# Residue replacements in a nanobody facing a bacterial gliding motility-associated domain

The target is a gliding motility-associated C-terminal domain-containing protein from Bacteria; the sequence below may be one domain of it.

Target sequence: MLICRIPEGISPNNDGFNDTFELKGYDVKSLKIYNRYGKLVYSSTNYADNWDGRSNNGDKLPVGTYYYHMIYNENAVKTGWVYVNY

The binder is a nanobody, a single antibody domain that makes contact mainly through three loops, CDR1 to CDR3. Both chains are numbered sequentially from their first residue.

Starting binder sequence: QVQLQESGGGLVQAGGSLRLSCAASGNIDNIILIGWYRQAPGKERELVASIYVDGDIHYADSVKGRFTISRDNAKNTVYLQMNSLKPEDTAVYYCAAVVFRGLLLVAGGPNLKDYWGQGTQVTVSS

In silico complex, binder last:
């Protein structure tokens, strides 16, 4: 499977482009998203490429940089950041 | 800085049990998870189990149902209970903490940083 570059930003404004955090080529078992204060704002198991910048409660998150921790392809781990701007 | 000290490794017969401990000290307030990794000779280090500060737990498929990770917050210690041990579980086991550094940012540094213990040997005889 080809592994694509992880996006550095999403723009969840429902225009059909960059609306969700797509992790194509990764079999993501666990995805955790943290805000700039280190607070968990989104968590998913068996991630389905569908995080649209909302918390698990459905609340729209503020514009800014978020930090992810993911477990993928069974037991590989990756961290990084993603910018959310509507 | 975070320091991690593993203990509880040793030699055990197949089918036996061991409990590993990982004591965290130092600037531990920003730990987001603690995990156990293992590395067998000639193999890459692999994640075995992790426990997030929110309580969520992940296990590698190869240990699911046999290993249990838990946390004692009063002691800042994470445990790995390893039951039904097999010779293929033989490895050095490492404790690792992932720490969020956003509130203490320095220019050019990563916002999530790993800290590693020195490892503890687990040997399972056939």
């Amino acid at each position: 499977m080809l592994i694509c570059r992880i996006p550095e930003g999403i723009s969840p404004n429902n225009d059909g482009f960059n609306d969700t955090f797509e992790l194509k080529g990764y079999d993501v078992k666990s995805l955790k998203i943290y805000n700039r204060y280190g607070k968990l704002v989104y968590s998913s198991t068996n991630y389905a490429d569908n995080w649209d910048g909302r918390s698990n409660n459905g609340d729209k998150l503020p514009v800014g940089t978020y930090y992810y921790h993911m477990i993928y392809n069974e037991n590989a781990v990756k961290t990084g950041w993603v910018y959310v701007n509507y | 800085q975070v320091q991690l000290q593993e203990s509880g490794g040793g030699l055990v017969q197949a089918g036996g049990s061991l409990r590993l401990s990982c004591a965290a000290s130092g600037n531990i307030d920003n730990i987001i998870l603690i995990g156990w990794y293992r590395q067998a000779p000639g193999k890459e280090r692999e994640l075995v189990a992790s426990i997030y500060v929110d309580g969520d737990i992940h296990y590698a498929d190869s240990v699911k149902g046999r290993f249990t990770i838990s946390r004692d917050n009063a002691k800042n210690t994470v445990y790995l209970q390893m039951n039904s041990l097999k010779p293929e579980d033989t490895a050095v086991y490492y404790c690792a903490a992932v720490v969020f550094r956003g509130l203490l940012l320095v220019a050019g540094g990563p916002n999530l940083k790993d800290y590693w213990g020195q490892g503890t040997q687990v040997t399972v005889s056939s």

## The target site and the starting contacts

The site is a strand surface with a loop at its edge. It offers positive charge (Lys29, Lys32, Arg36), aromatic rings (Tyr34, Tyr37, Tyr67), the polar His69 and Asn75, and a greasy patch at Ile71 and Val77. In the starting model, binder CDR2 lies over Lys32, His69 and Ile71, CDR1 meets Tyr34 and His69, and CDR3 covers Tyr67 and the Arg36–Gly38 loop.

Nothing here is measured in a laboratory: the structures are predicted, and each effect is judged by how a structure prediction model rates the interface.

## CDR2 over Lys32, His69 and Ile71

Step 1 makes one replacement in CDR2. The predicted effect of Ser50→Glu on binding is strongly negative. Ser50 only grazes the target's Ile71, and with Glu the model finds no reliable placement of the binder. A charged side chain is probably a poor neighbor for greasy Ile71. The starting design remains the best design so far.

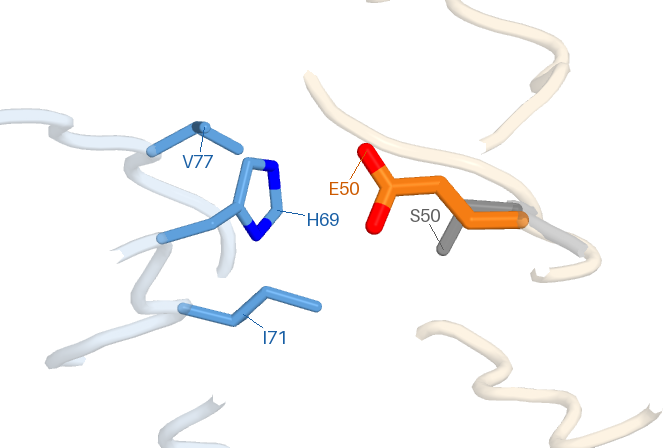
Ser50→Glu near target residues His69, Ile71 and Val77, with the old side chain gray, the new one orange and the target blue. These views use one predicted model apiece and draw its polar contacts as dashes; only those that persist from model to model count as bonds in the text.

Step 2 changes two CDR2 residues. Following Tyr52→Val and Asp54→Tyr, the modelled complex shows severely impaired binding. Tyr52 hydrogen-bonds to the target's Ser30 and His69 and rests against Lys32 and His69; Asp54 forms a salt bridge with Lys32 and touches Leu40. The pair removes both a polar aromatic and a negative charge, a likely reason for the lost placement, though their shares cannot be separated. The best design is unchanged.

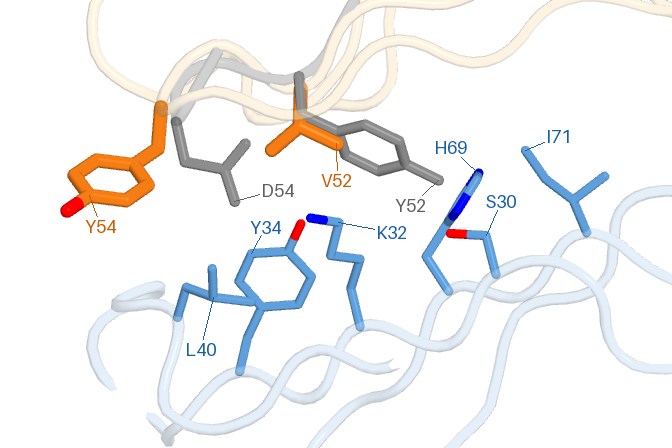
Tyr52→Val and Asp54→Tyr, laid onto the earlier pose, near target residues Lys32, Leu40 and His69.

Step 3 returns to position 52 alone. Tyr52→Lys is expected to weaken binding greatly. The ring that bridged Ser30, Lys32 and His69 gives way to a positive chain, and the docked arrangement becomes unreliable. Repulsion from the target's Lys32 may contribute. The replacement is not kept.

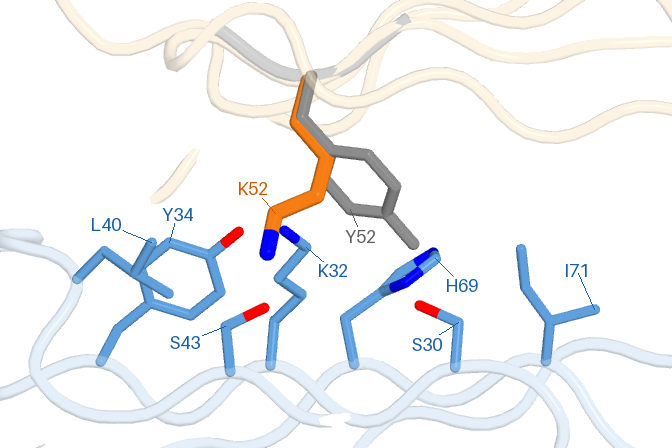
Tyr52→Lys, laid onto the earlier pose, near target residues Ser30, Lys32 and His69.

Step 4 spans all three loops. Our calculations indicate that Ile32→Phe, Tyr52→Phe and Asn111→Gly together strongly disfavor complex formation with the target. Ile32 in CDR1 sits against Tyr34, and Asn111 in CDR3 hydrogen-bonds to Tyr67. Phe52 keeps a ring but not the hydroxyl, and Gly111 has no side chain to offer, so lost polar contacts may matter. The model cannot settle the complex, and no single replacement can be blamed. The starting design still leads.

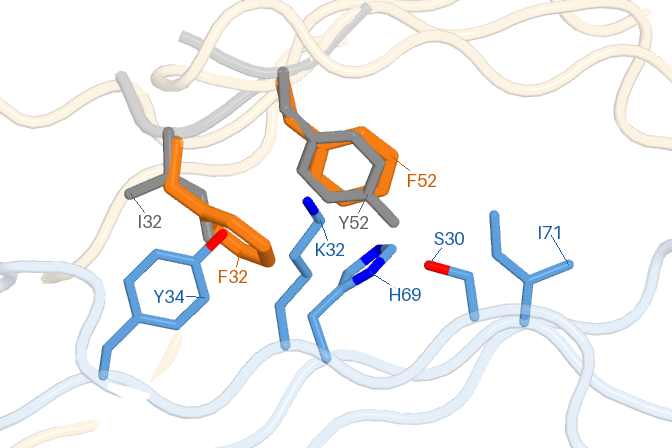
Ile32→Phe and Tyr52→Phe, laid onto the earlier pose, near target residues Ser30, Tyr34 and His69.

Step 5 tests another side chain at position 52. The predicted effect of Tyr52→Arg on binding is strongly negative. As with Lys, the aromatic contacts with Lys32 and His69 are given up for positive charge, and no dependable pose emerges. Like charges near Lys32 are again a plausible cause. The starting design is retained.

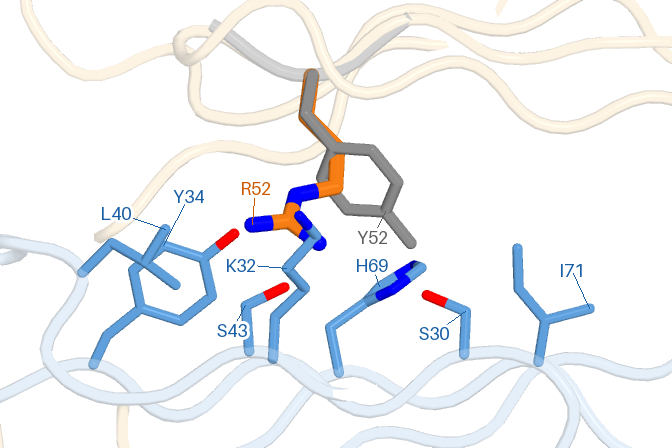
Tyr52→Arg, laid onto the earlier pose, near target residues Ser30, Lys32 and His69.

## The end of CDR3 and position 58

Step 6 moves to the end of CDR3. Following Lys113→Tyr, the modelled complex shows improved binding. Neither side chain has a steady target contact. Elsewhere, the backbone of binder Leu47 gains a hydrogen bond with the backbone of Asn75, and Leu112 reaches Tyr67, while Asp54 loses touch with Leu40. These shifts do not clearly explain the gain. Tyr113 is carried forward in the new best design so far.

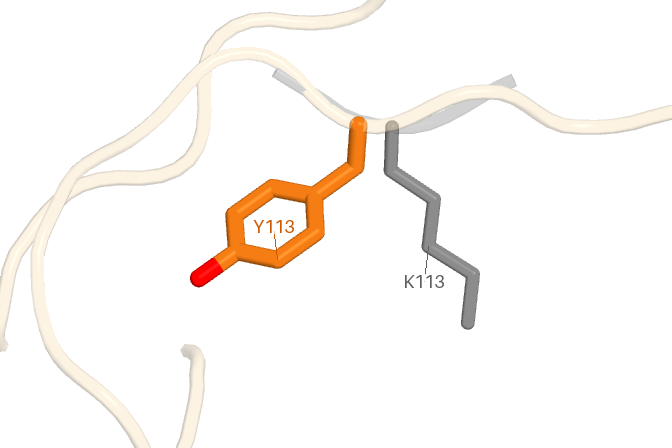
Lys113→Tyr, with no target residue close enough to be drawn.

Step 7 pairs a CDR2 residue with a CDR3 residue. His58→Phe with Leu103→Pro is expected to improve binding. His58 touches the target's Ile71; Phe58 covers Ile71 and Asn75, a reasonable match of an aromatic ring to a greasy patch. Position 103 has no steady contact before or after, and the two contributions remain unseparated. Both replacements join Tyr113 in the best design so far.

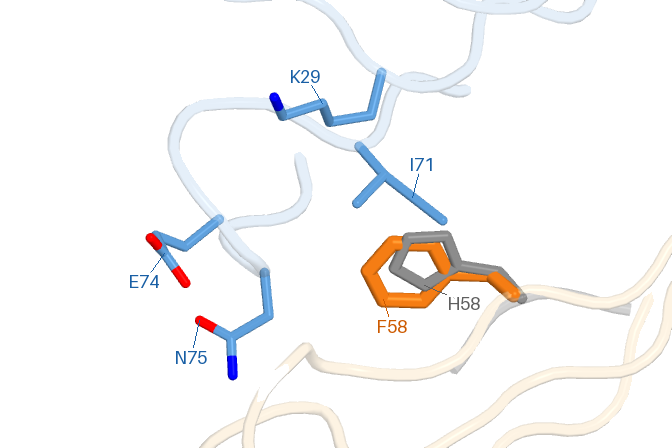
His58→Phe near target residues Lys29, Ile71 and Asn75.

## CDR1 at His69, with further tests of CDR2 and CDR3

Step 8 turns to CDR1. Our calculations indicate that Leu33→Ile disfavors complex formation with the target. Both side chains rest on His69, but with Ile33 the neighboring Val98 leaves His69 and Phe58 trades Asn75 for Lys29. The change in side-chain shape may disturb these neighbors. Leu33 stays in the best design.

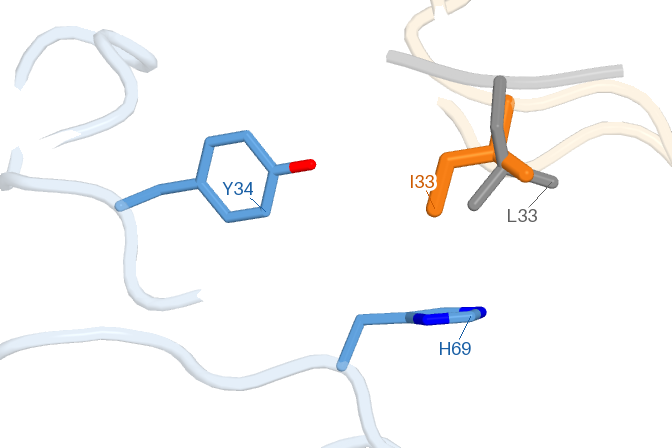
Leu33→Ile near target residues Tyr34 and His69.

Step 9 combines CDR2 and CDR3. The predicted effect of Asp56→Tyr plus Phe100→Thr on binding is strongly negative. Asp56 forms a salt bridge with the target's Lys32, while Phe100 spreads over Arg36, Tyr37, Gly38 and Tyr67. Losing a negative charge and a large ring together plausibly accounts for the unreliable docking, but not for which loss weighs more. Neither replacement is kept.

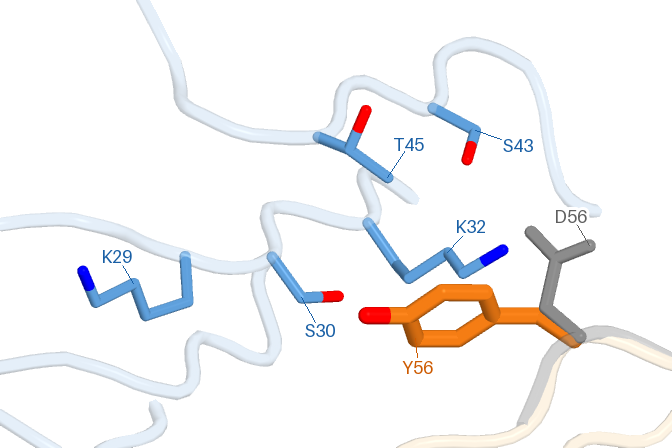
Asp56→Tyr, laid onto the earlier pose, near target residues Lys29, Ser30 and Lys32.

Step 10 makes three changes. Following Ser50→Tyr, Asn111→Asp and Leu112→Ala, the modelled complex shows severely impaired binding. Ser50 grazes Ile71, Asn111 lies on Tyr67, and Leu112 touches Tyr67, His69 and Thr79. No trustworthy pose remains. The shorter Ala side chain probably gives up greasy contact, but the three effects are entangled. The best design is unchanged.

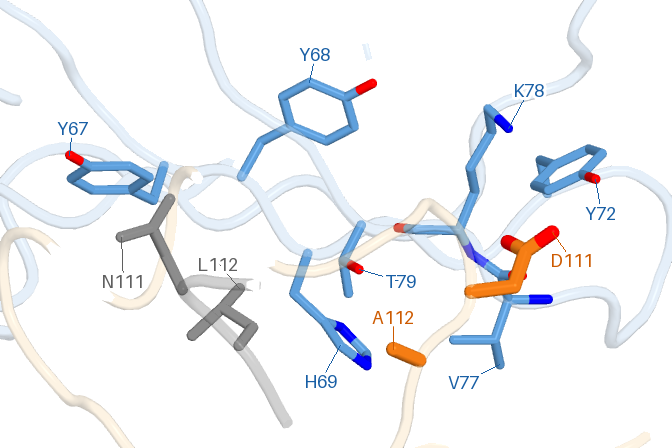
Asn111→Asp and Leu112→Ala, laid onto the earlier pose, near target residues Tyr67, His69 and Thr79.

Step 11 revisits position 33. Leu33→Asn is expected to improve binding. Asn33 makes only slight contact with His69, less than Leu33 did. Meanwhile binder Tyr37 gains contact with the target's Val77, and Glu46 with Asn75. A polar side chain may suit the surroundings of His69, though the contacts alone do not settle why. Asn33 enters the best design so far.

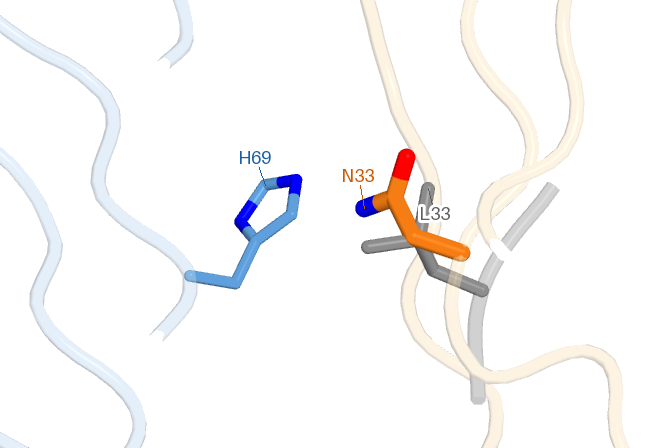
Leu33→Asn near target residue His69.

## CDR3 along Tyr67 and the Arg36–Gly38 loop

Step 12 changes two adjoining residues. Our calculations indicate that Asn111→Asp with Leu112→Gly disfavors complex formation with the target. Asn111 loses its hydrogen bond and contact with Tyr67; position 112 loses Tyr67 and nearly all of Thr79. Removing the Leu side chain likely costs greasy surface, although the pair is not separated. The previous design is retained.

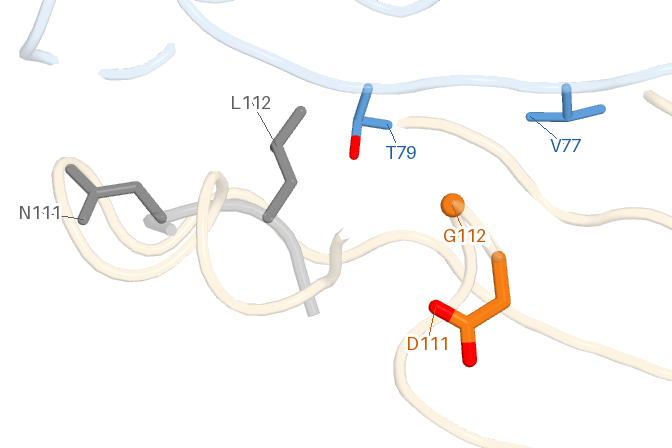
Asn111→Asp and Leu112→Gly, with the old binder laid onto the new pose, near target residues Val77 and Thr79.

Step 13 tests a nearby position alone. The predicted effect of Pro110→Arg on binding is neutral. Neither residue has a steady target contact, which fits the lack of change. Pro110 remains in the best design.

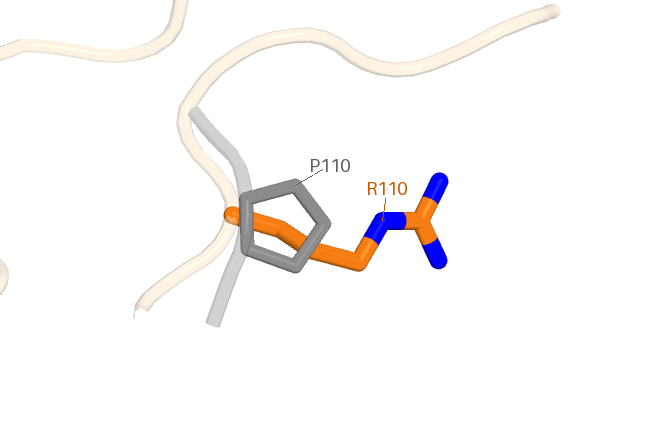
Pro110→Arg, with no target residue close enough to be drawn.

Step 14 places that replacement beside two others. Following Phe100→Met, Arg101→Glu and Pro110→Arg, the modelled complex shows improved binding. Met100 keeps Gly38 and Tyr67 but leaves Arg36 and Tyr37. Arg110 now lies against Arg36 and Tyr67; its side chain hydrogen-bonds to the backbone of Arg36, and its own backbone bonds to Tyr67. Leu104 gains a backbone hydrogen bond to Arg36 and contact with Tyr37. Position 101 touches nothing steadily. The slimmer Met may leave room for this arrangement. Arg110 was neutral alone, so the gain depends on the company it keeps. All three replacements are carried forward.

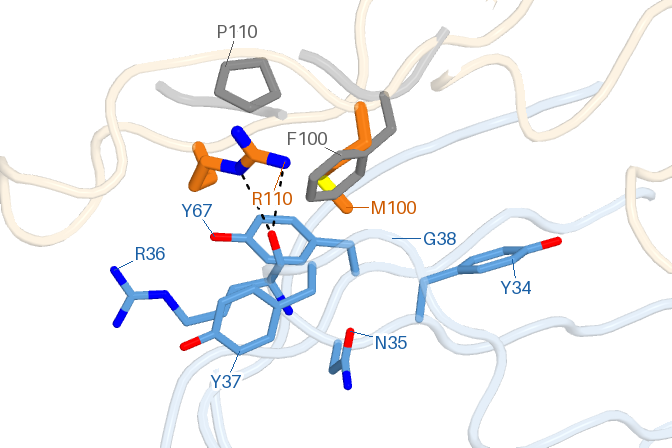
Phe100→Met and Pro110→Arg near target residues Arg36, Tyr37, Gly38 and Tyr67.

Step 15 varies position 100 again. Met100→Trp is expected to weaken binding. Trp100 regains Arg36 and Tyr37 while keeping Gly38 and Tyr67, yet Leu104 loses its bond to Arg36 and its contact with Tyr37, and Arg110 loses its side-chain bond. The bulky ring probably crowds its neighbors. Met100 stays.

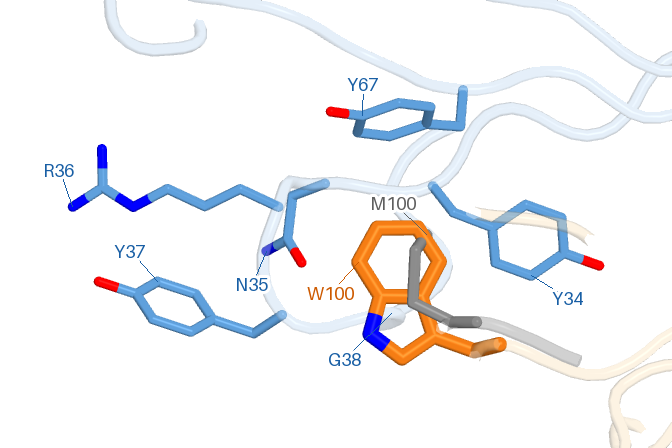
Met100→Trp near target residues Arg36, Tyr37, Gly38 and Tyr67.

## CDR1 against Tyr34

Step 16 addresses position 32 alone. Our calculations indicate that Ile32→Met strongly disfavors complex formation with the target. Met32 holds Tyr34 and adds Gly38, but Tyr52 loses its bond to Ser30, Asp54 its salt bridge with Lys32, and Val98 its contact with His69. The longer side chain may displace these neighbors. Ile32 is retained.

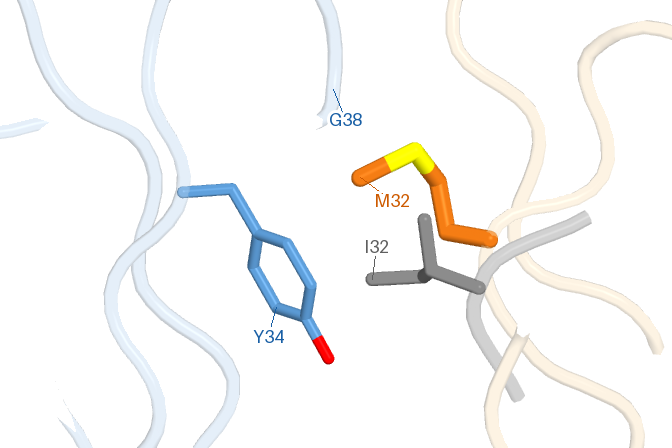
Ile32→Met near target residues Tyr34 and Gly38.

Step 17 tries an aromatic there. The predicted effect of Ile32→Tyr on binding is strongly negative. Tyr32 also touches Tyr34 and Gly38, while the Tyr52–Ser30 bond and the Val98–His69 contact disappear. Excess size is again a plausible cause. The design from step 14 remains the best.

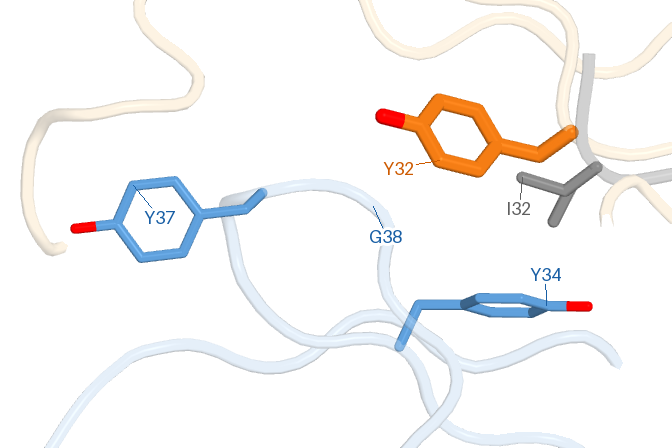
Ile32→Tyr near target residues Tyr34, Tyr37 and Gly38.

## The assembled interface

The overall best design carries Asn33, Phe58, Met100, Glu101, Pro103, Arg110 and Tyr113. It is predicted to bind far better than the start, with a confidently modelled interface.

Final binder sequence: QVQLQESGGGLVQAGGSLRLSCAASGNIDNIINIGWYRQAPGKERELVASIYVDGDIFYADSVKGRFTISRDNAKNTVYLQMNSLKPEDTAVYYCAAVVMEGPLLVAGGRNLYDYWGQGTQVTVSS

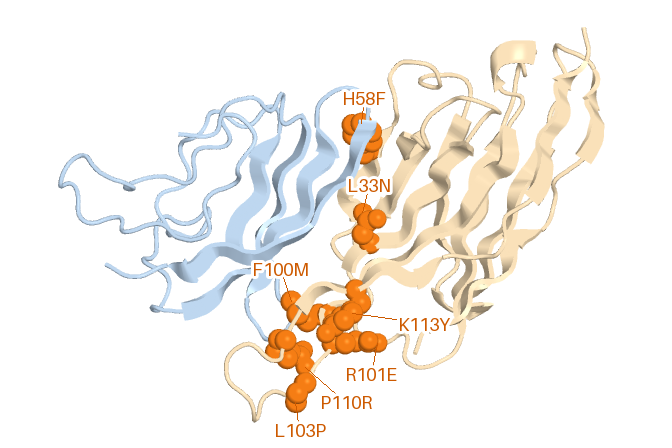
The whole final complex, with the target pale blue, the binder pale orange and the side chains that differ from the start as orange spheres.

## What this target wants from a binder

The predictions favor a CDR2 that answers Lys32 with negative charge and His69 with a polar aromatic. Tyr52 is the clearest case: Lys and Arg each fail badly there alone. Asp54 and Asp56 both pair with Lys32, but were replaced only alongside other residues, so their separate worth is less certain. Position 50 favors small Ser over charged Glu. Phe58 suits the Ile71 patch, though its benefit was seen only together with Pro103.

In CDR1, the predictions favor compact Ile32 against Tyr34; the larger Met and Tyr gain contact there but upset the surroundings. At position 33, Asn is preferred to Leu, and Leu to Ile, so more greasy contact with His69 is not automatically better.

In CDR3, Met100, Leu104 and Arg110 work as a group around Arg36–Gly38 and Tyr67. Trp100 is best avoided in that setting, and Arg110 shows no benefit by itself. Keeping Asn111 and Leu112 looks prudent, although they were never tested separately. Tyr113 helps without a steady contact, a reminder that touching the target is not the only route to a better prediction.